Target, the HPt domain-containing protein of the Acinetobacter calcoaceticus/baumannii complex: MYKDFIINQIESSIKNMEDALSLDSKFNQQRQLNETMHYAKGLVTGLGLANVIDLNEYKMYIEDISDQHSALLEKIASNVLGKV

Starting nanobody (VHH), numbered sequentially along the chain: EVQLVESGGGLVQPGGSLRLSCAASGFTFSDYAMSWVRQAPGKGLEWVSYIIRFTGFTNYADSVKGRFTISRDNSKNTLYLQMNSLRAEDTASYYCARAVNGMTGLDVWGQGTLVTVSS

All structures and binding effects here were computed, not measured.

## Candidate 1: position 55

The predicted outcome of p.Thr55Arg, in the binder's CDR2, was a loss of affinity. Neither the starting design nor this candidate could be placed reliably on the target, so there were no contacts to explain the difference. The starting design remained the parent.

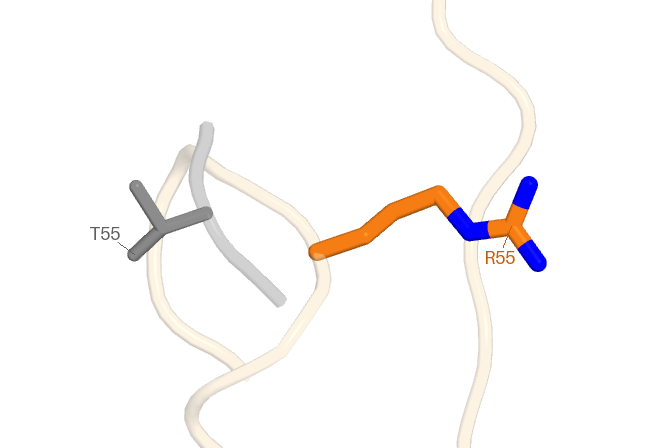
Close-up of p.Thr55Arg with the parent laid onto the new pose, the old side chain gray and the new one orange; target residues, blue in these views, are too distant to appear. Only one of the repeated predictions is pictured each time, with dashes for its possible hydrogen bonds; the text goes by what most predictions agree on, which may be fewer bonds.

## Candidate 2: position 54

Following p.Phe54His in CDR2, the complex was predicted to be more stable. The parent had no dependable pose, but His54 settled against target Met60 and Asp64, hydrogen-bonded to Glu63 and made a backbone hydrogen bond to Asp64. Histidine keeps a flat ring while adding polar nitrogens, which probably suited this acidic stretch of helix better than phenylalanine did. This candidate became the parent.

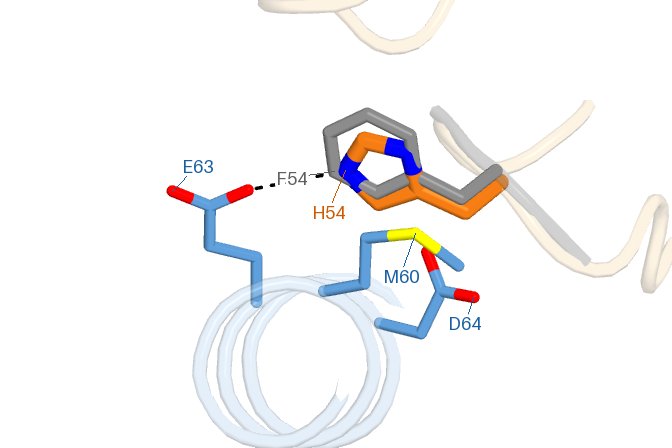
p.Phe54His beside target Met60, Glu63 and Asp64.

## Candidate 3: positions 52, 101 and 103

The variant combining p.Ile52Thr in CDR2 with p.Asn101Gly and p.Met103Phe in CDR3 was predicted to bind far better. Ile52 had rested on target Asp64 and Asp67. Thr52, with its hydroxyl, kept those contacts, hydrogen-bonded to Asp64 and also reached Gln68. Position 101 stayed peripheral, grazing target Glu74 before and Ser70 afterwards. Phe103 retained methionine's contact with target Ala71 and backbone hydrogen bond to Glu74, and added packing against Glu74 and Lys75.

Elsewhere, binder Ala33 and Tyr50 came to rest on target Asp67 and binder Arg53 gained a backbone hydrogen bond to Asp64, while binder Thr55 stopped packing on Tyr61 and Asp64. This comparison could not apportion the gain among the three substitutions, and all were carried forward.

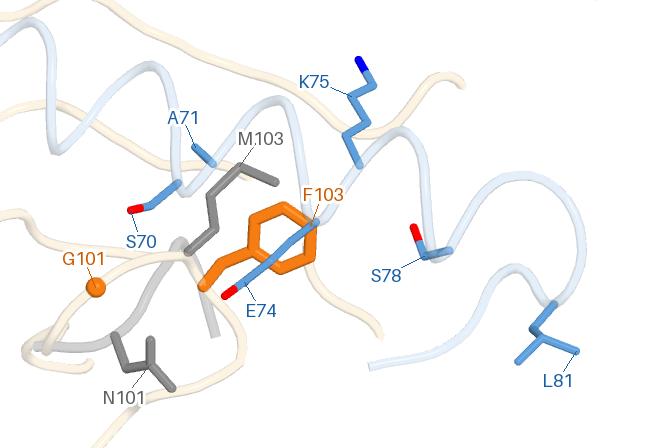
p.Met103Phe and p.Asn101Gly near target Ser70, Ala71, Glu74 and Lys75.

## Candidate 4: position 103

As far as predicted binding went, the reversion p.Phe103Met was detrimental. Like phenylalanine, Met103 lay against target Ala71, Glu74 and Lys75 and made the backbone hydrogen bond to Glu74, so the contacts alone did not explain the loss. A broad, rigid ring may cover this surface better than a flexible chain. Phe103 stayed, now with evidence that it contributed in its own right.

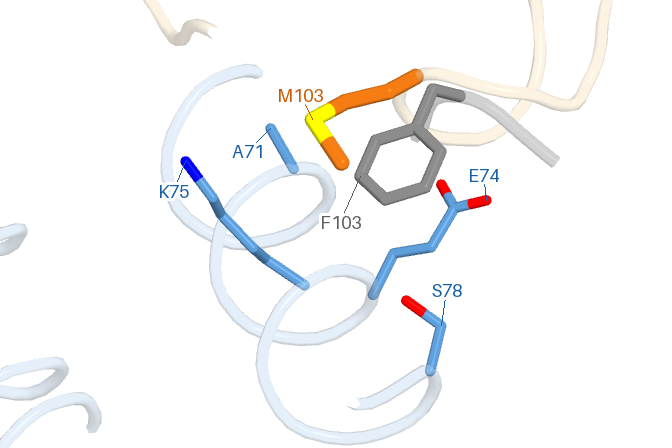
p.Phe103Met with target Ala71, Glu74, Lys75 and Ser78.

## Candidate 5: position 57

With p.Phe57Leu in CDR2, the binder was expected to bind much less avidly. Phe57 had spanned target Glu11, Ile14, Lys15 and Asp64, whereas leucine reached only Ile14. Binder Thr55 regained packing on target Tyr61 and Asp64, but binder Thr52 lost its packing on Asp64, and Phe103 its packing on Glu74 and Lys75. Hydrophobicity alone was apparently not enough, and the ring's reach seemed to help seat the whole binder. The parent was kept.

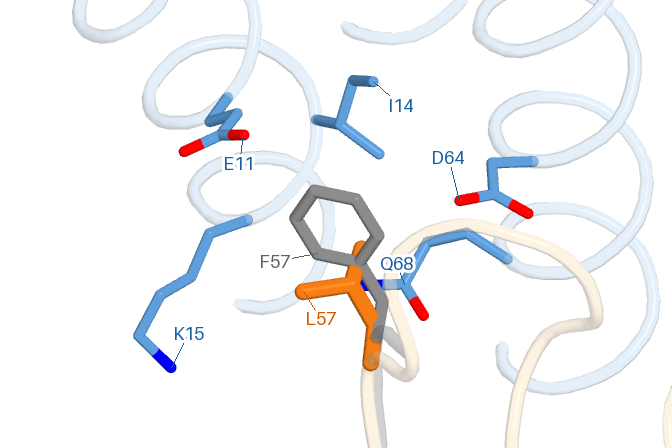
p.Phe57Leu among target Glu11, Ile14, Lys15, Asp64 and Gln68.

## Candidate 6: position 103

According to the prediction, p.Phe103Pro made the binder worse at holding the target. Proline still touched target Ala71 and Glu74, but the Lys75 contact and the backbone hydrogen bond to Glu74 disappeared. Proline is compact, lacks a backbone NH and constrains the loop, any of which could have mattered. Phe103 was retained.

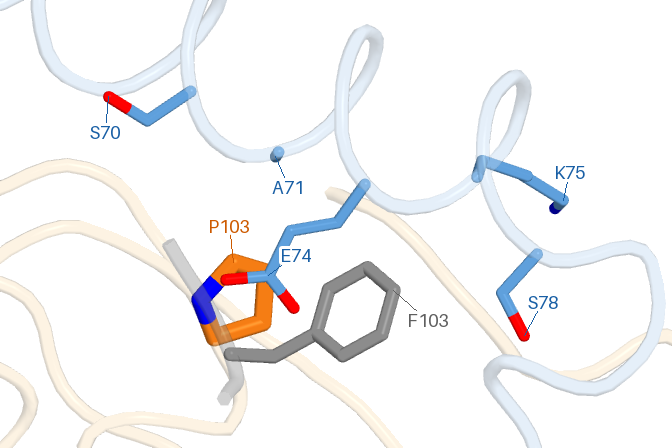
p.Phe103Pro near target Ser70, Ala71, Glu74 and Lys75.

## Candidate 7: position 101

For p.Gly101His, the predicted outcome was a loss of affinity. Glycine had only brushed target Ser70, and histidine only brushed Glu74, so direct contacts offered little explanation. Glycine's flexibility may have helped CDR3 take its shape, and it stayed.

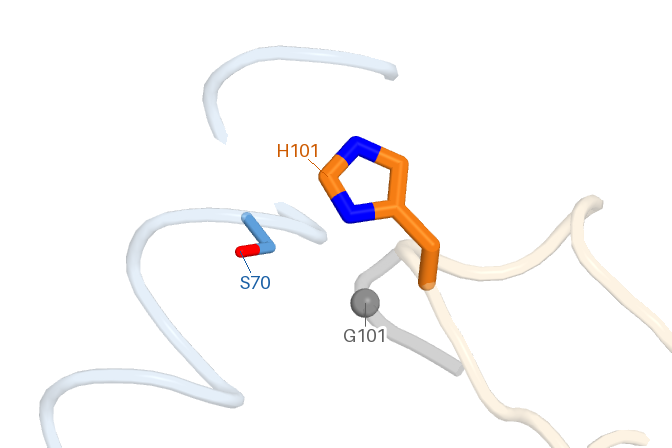
p.Gly101His beside target Ser70.

## Candidate 8: positions 59, 102 and 103

Following p.Asn59Tyr, p.Gly102Arg and p.Phe103Gly together, the modelled complex was much less stable. In CDR2, Asn59 had lightly touched target Gln68, Ala71 and Leu72, while Tyr59 packed on Glu18, Leu21 and Lys75. In CDR3, Gly102 had skimmed target Ser70, Ala71 and Glu74, but Arg102 found no lasting partner. Gly103 gave up the ring's contacts and made just a backbone hydrogen bond to target Ser70.

The binder also shifted. Its Trp47, Gly56 and Phe57 gained contacts, but hydrogen bonds from its Tyr50 to target Asp67, and from its Arg53 and Thr55 to Asp64, were lost. Removing Phe103 was a plausible cause, though not an isolated one. None of the three was kept.

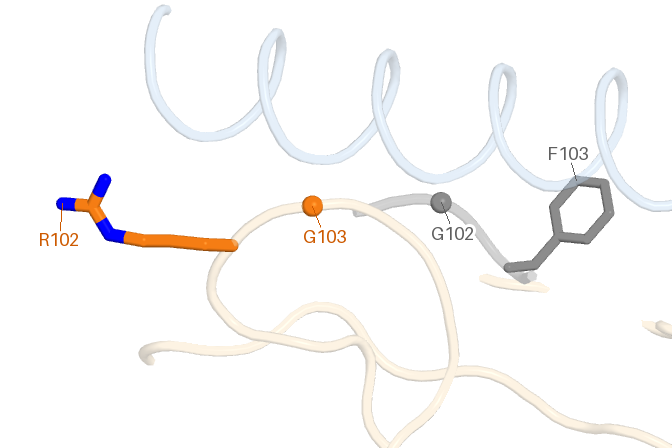
p.Phe103Gly and p.Gly102Arg with the parent laid onto the new pose and no target residue near enough to draw.

## Candidate 9: position 55

The p.Thr55Tyr variant bound the target better, by prediction. Thr55 had packed on target Met60 and hydrogen-bonded to Asp64 through both side chain and backbone. Tyrosine gave up the side-chain bond but kept the backbone one, and lay across Met60, Tyr61 and Asp64. Neighbouring binder His54 also gained packing on target Glu63. Covering the exposed methionine and tyrosine with a ring apparently outweighed the lost bond. This candidate became the parent.

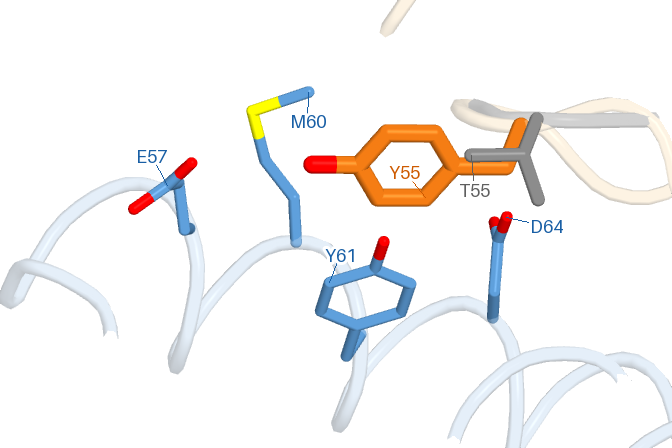
p.Thr55Tyr with target Glu57, Met60, Tyr61 and Asp64.

## Candidate 10: positions 57, 102 and 103

For predicted binding, the combination of p.Phe57Met, p.Gly102Trp and p.Phe103Arg was strongly detrimental. No reliable pose remained. The substitutions removed the ring lying on target Ile14 and the ring lying on Ala71, and put bulk where glycine had skimmed the helix. Any of these could have contributed, and the parent stood.

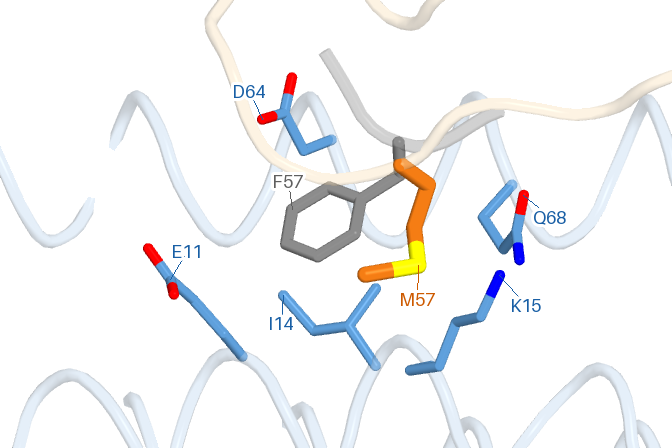
p.Phe57Met near target Glu11, Ile14, Lys15, Asp64 and Gln68.

## Candidate 11: positions 53, 103 and 104

With p.Arg53His, p.Phe103Lys and p.Thr104Phe, the binder was expected to bind far less avidly. This candidate could not be placed with confidence either. In the parent, Arg53 had formed a salt bridge with target Asp67, Phe103 had covered Ala71, Glu74 and Lys75, and Thr104 had hydrogen-bonded to Glu74 through side chain and backbone. Histidine is shorter than arginine and mostly neutral, lysine has no ring, and phenylalanine has no hydroxyl, so each was a suspect. All were dropped.

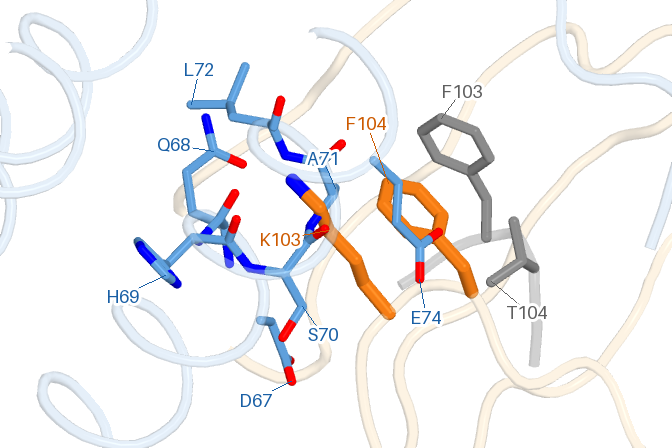
p.Thr104Phe and p.Phe103Lys laid onto the parent's pose, near target Ser70, Ala71, Leu72 and Glu74.

## Candidate 12: position 58

According to the prediction, p.Thr58Trp in CDR2 made the binder much worse at holding the target. Threonine had made glancing contact with target Glu18 and Gln68, tryptophan only grazed Gln68, and binder His54 lost its packing on Glu63. Such small changes hardly accounted for so large a loss, though the bulky indole may have disturbed CDR2 itself. Thr58 stayed.

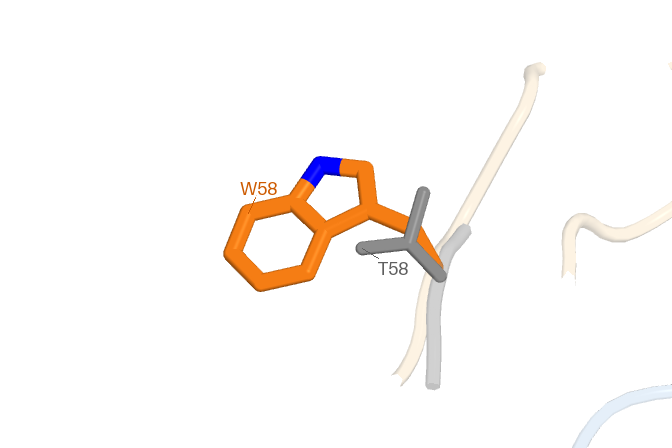
p.Thr58Trp, with no target residue within drawing range.

## Candidate 13: position 56

The predicted outcome of p.Gly56Arg in CDR2 was a large loss of affinity. Yet where glycine had merely brushed target Asp64, arginine packed on Glu11 and Tyr61, formed a salt bridge with Glu11 and made a backbone hydrogen bond to Asp64. The contacts therefore did not explain the result. Glycine can adopt backbone angles that strain other residues, and the CDR2 turn may have depended on that. Gly56 was kept.

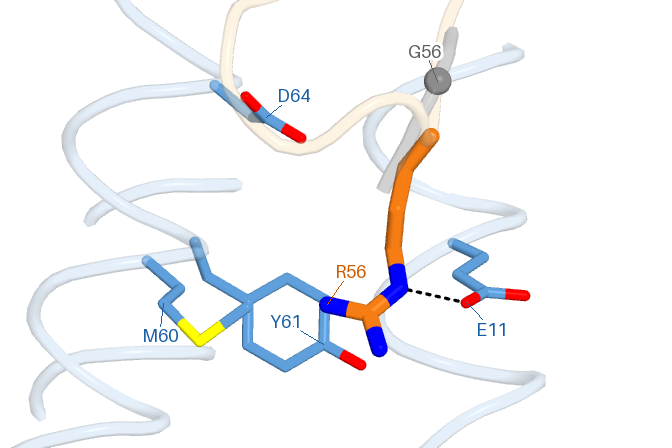
p.Gly56Arg with target Glu11, Met60, Tyr61 and Asp64.

## Candidate 14: position 53

Following p.Arg53Gly, the complex was computed to be far less stable. Arginine had packed on target Glu63, made backbone hydrogen bonds to Asp64 and Asp67, and paired its charge with Asp67. Glycine scarcely reached Asp64. Binder Ala33 and Tyr55 also lost packing on target Asp67 and Asp64, respectively, although binder Thr58 gained a backbone hydrogen bond to Gln68. The long, positive side chain appeared to anchor CDR2 on this acidic patch, and it was retained.

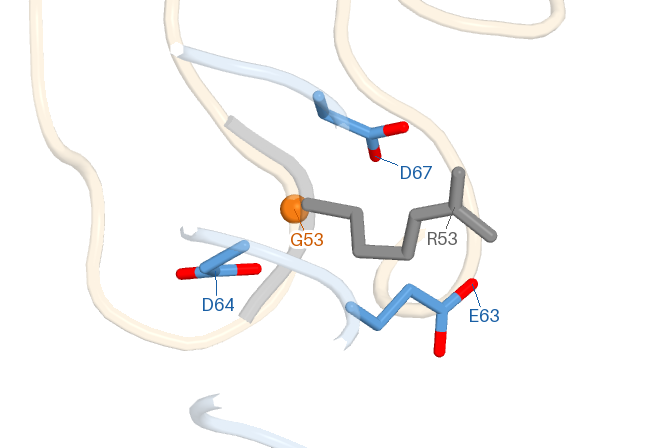
p.Arg53Gly facing target Glu63, Asp64 and Asp67.

## Candidate 15: positions 52, 57 and 103

The variant carrying p.Thr52Val, p.Phe57Leu and p.Phe103Gln was predicted to bind far worse. Valine resembles threonine in shape but has no hydroxyl, and it lost the hydrogen bond to target Asp64 and the contact with Gln68. Leu57 touched target Ile14, Lys15 and Gln68 but missed Glu11 and Asp64. Gln103 kept target Ala71 and the backbone bond to Glu74, without packing on Glu74 or Lys75. Binder Arg53 gained packing on target Asp67, while binder His54, Tyr55 and Tyr60 all lost some contact.

Since p.Phe57Leu had already been costly alone, this said little about the other two substitutions. The parent was unchanged.

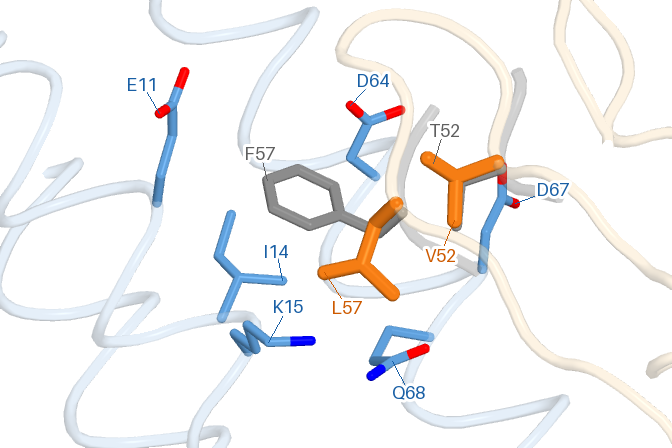
p.Phe57Leu and p.Thr52Val with target Glu11, Ile14, Lys15, Asp64, Asp67 and Gln68.

## Candidate 16: positions 52, 55 and 59

As far as modelled binding went, p.Thr52Asn, p.Tyr55Phe and p.Asn59His together were strongly detrimental. Asn52 hydrogen-bonded to the backbone of target Asp64 and still touched Asp67, but no longer packed on Asp64 or Gln68. Phe55 reproduced tyrosine's contacts. His59 kept the hydrogen bond to target Gln68 and the packing on Leu72 that Asn59 made in this parent, and added Glu18.

Binder Ala33 and Tyr50 lost packing on target Asp67, as did binder His54 on Glu63. A poorer fit at position 52 was one reasonable reading, but the substitutions were not tested separately. None was carried forward.

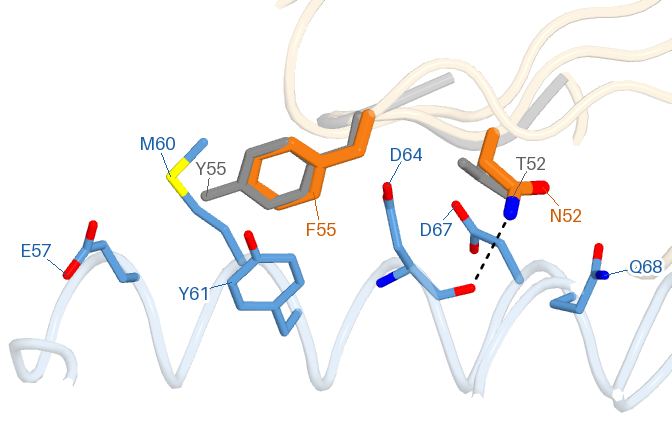
p.Tyr55Phe and p.Thr52Asn near target Met60, Tyr61, Asp64, Asp67 and Gln68.

## Candidate 17: position 102

With p.Gly102Glu, the binder was expected to bind much less avidly. Glycine had skimmed target Ser70, Ala71 and Glu74, whereas glutamate grazed only Ser70. Next door, binder Phe103 moved onto target Leu73, losing Ala71, Lys75 and its backbone hydrogen bond to Glu74. Binder Thr58 gained a backbone bond to target Gln68. The added bulk, or a negative charge near Glu74, probably displaced CDR3. The parent was kept.

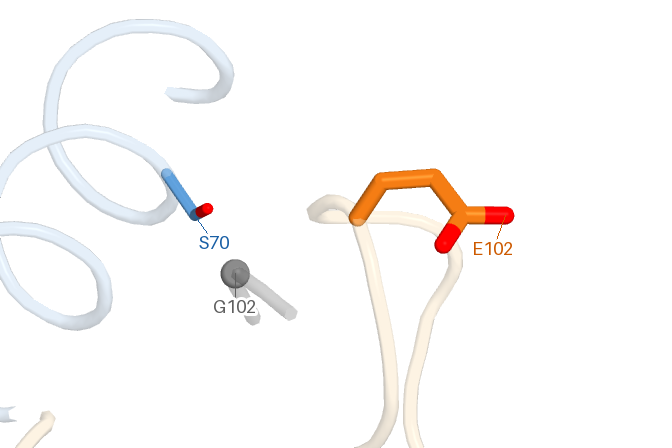
p.Gly102Glu near target Ser70, with the parent laid onto the new pose.

## The best design and what the target wants

Candidate 9 was the best overall, carrying p.Ile52Thr, p.Phe54His, p.Thr55Tyr, p.Asn101Gly and p.Met103Phe. It was predicted to bind far better than the starting design, with a confidently modelled interface.

Final sequence: EVQLVESGGGLVQPGGSLRLSCAASGFTFSDYAMSWVRQAPGKGLEWVSYITRHYGFTNYADSVKGRFTISRDNSKNTLYLQMNSLRAEDTASYYCARAVGGFTGLDVWGQGTLVTVSS

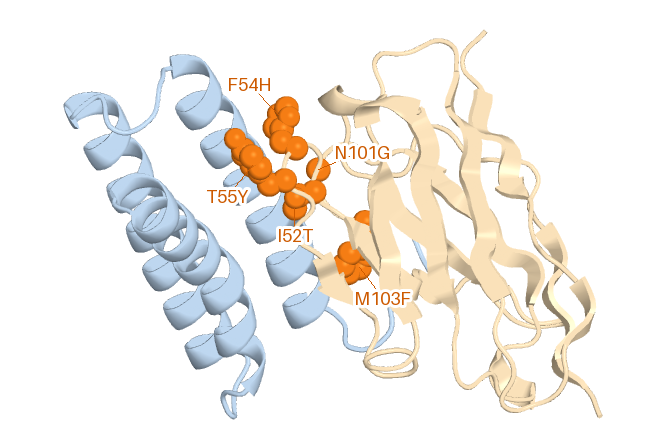
The whole final complex, with the target pale blue, the binder pale orange and the side chains that differ from the start as orange spheres.

The predictions favored a binder that met the target's acidic Glu63, Asp64 and Asp67 with hydrogen-bonding and positive side chains in CDR2: a small hydroxyl at 52, arginine at 53 and histidine at 54. Around that polar centre they favored aromatic rings, with binder Tyr55 on target Met60 and Tyr61, Phe57 on Ile14 and its neighbours, and Phe103 on Ala71, Glu74 and Lys75. Support for Thr52 was less direct, since it was never changed alone.

Other contacts were present but never tested singly. Binder Ala33 and Tyr50 met target Asp67, Asn59 bonded to Gln68, and Thr104 bonded to Glu74. In the framework, binder Trp47, Tyr60 and Asp62 engaged target Lys75, and binder Lys65 paired with target Glu18.

The predictions disfavored replacing the binder's rings at 57 and 103 with nonaromatic residues, removing Arg53, adding bulk at 58, or replacing the glycines at 56, 101 and 102 with the larger residues tried, even when that created new contacts.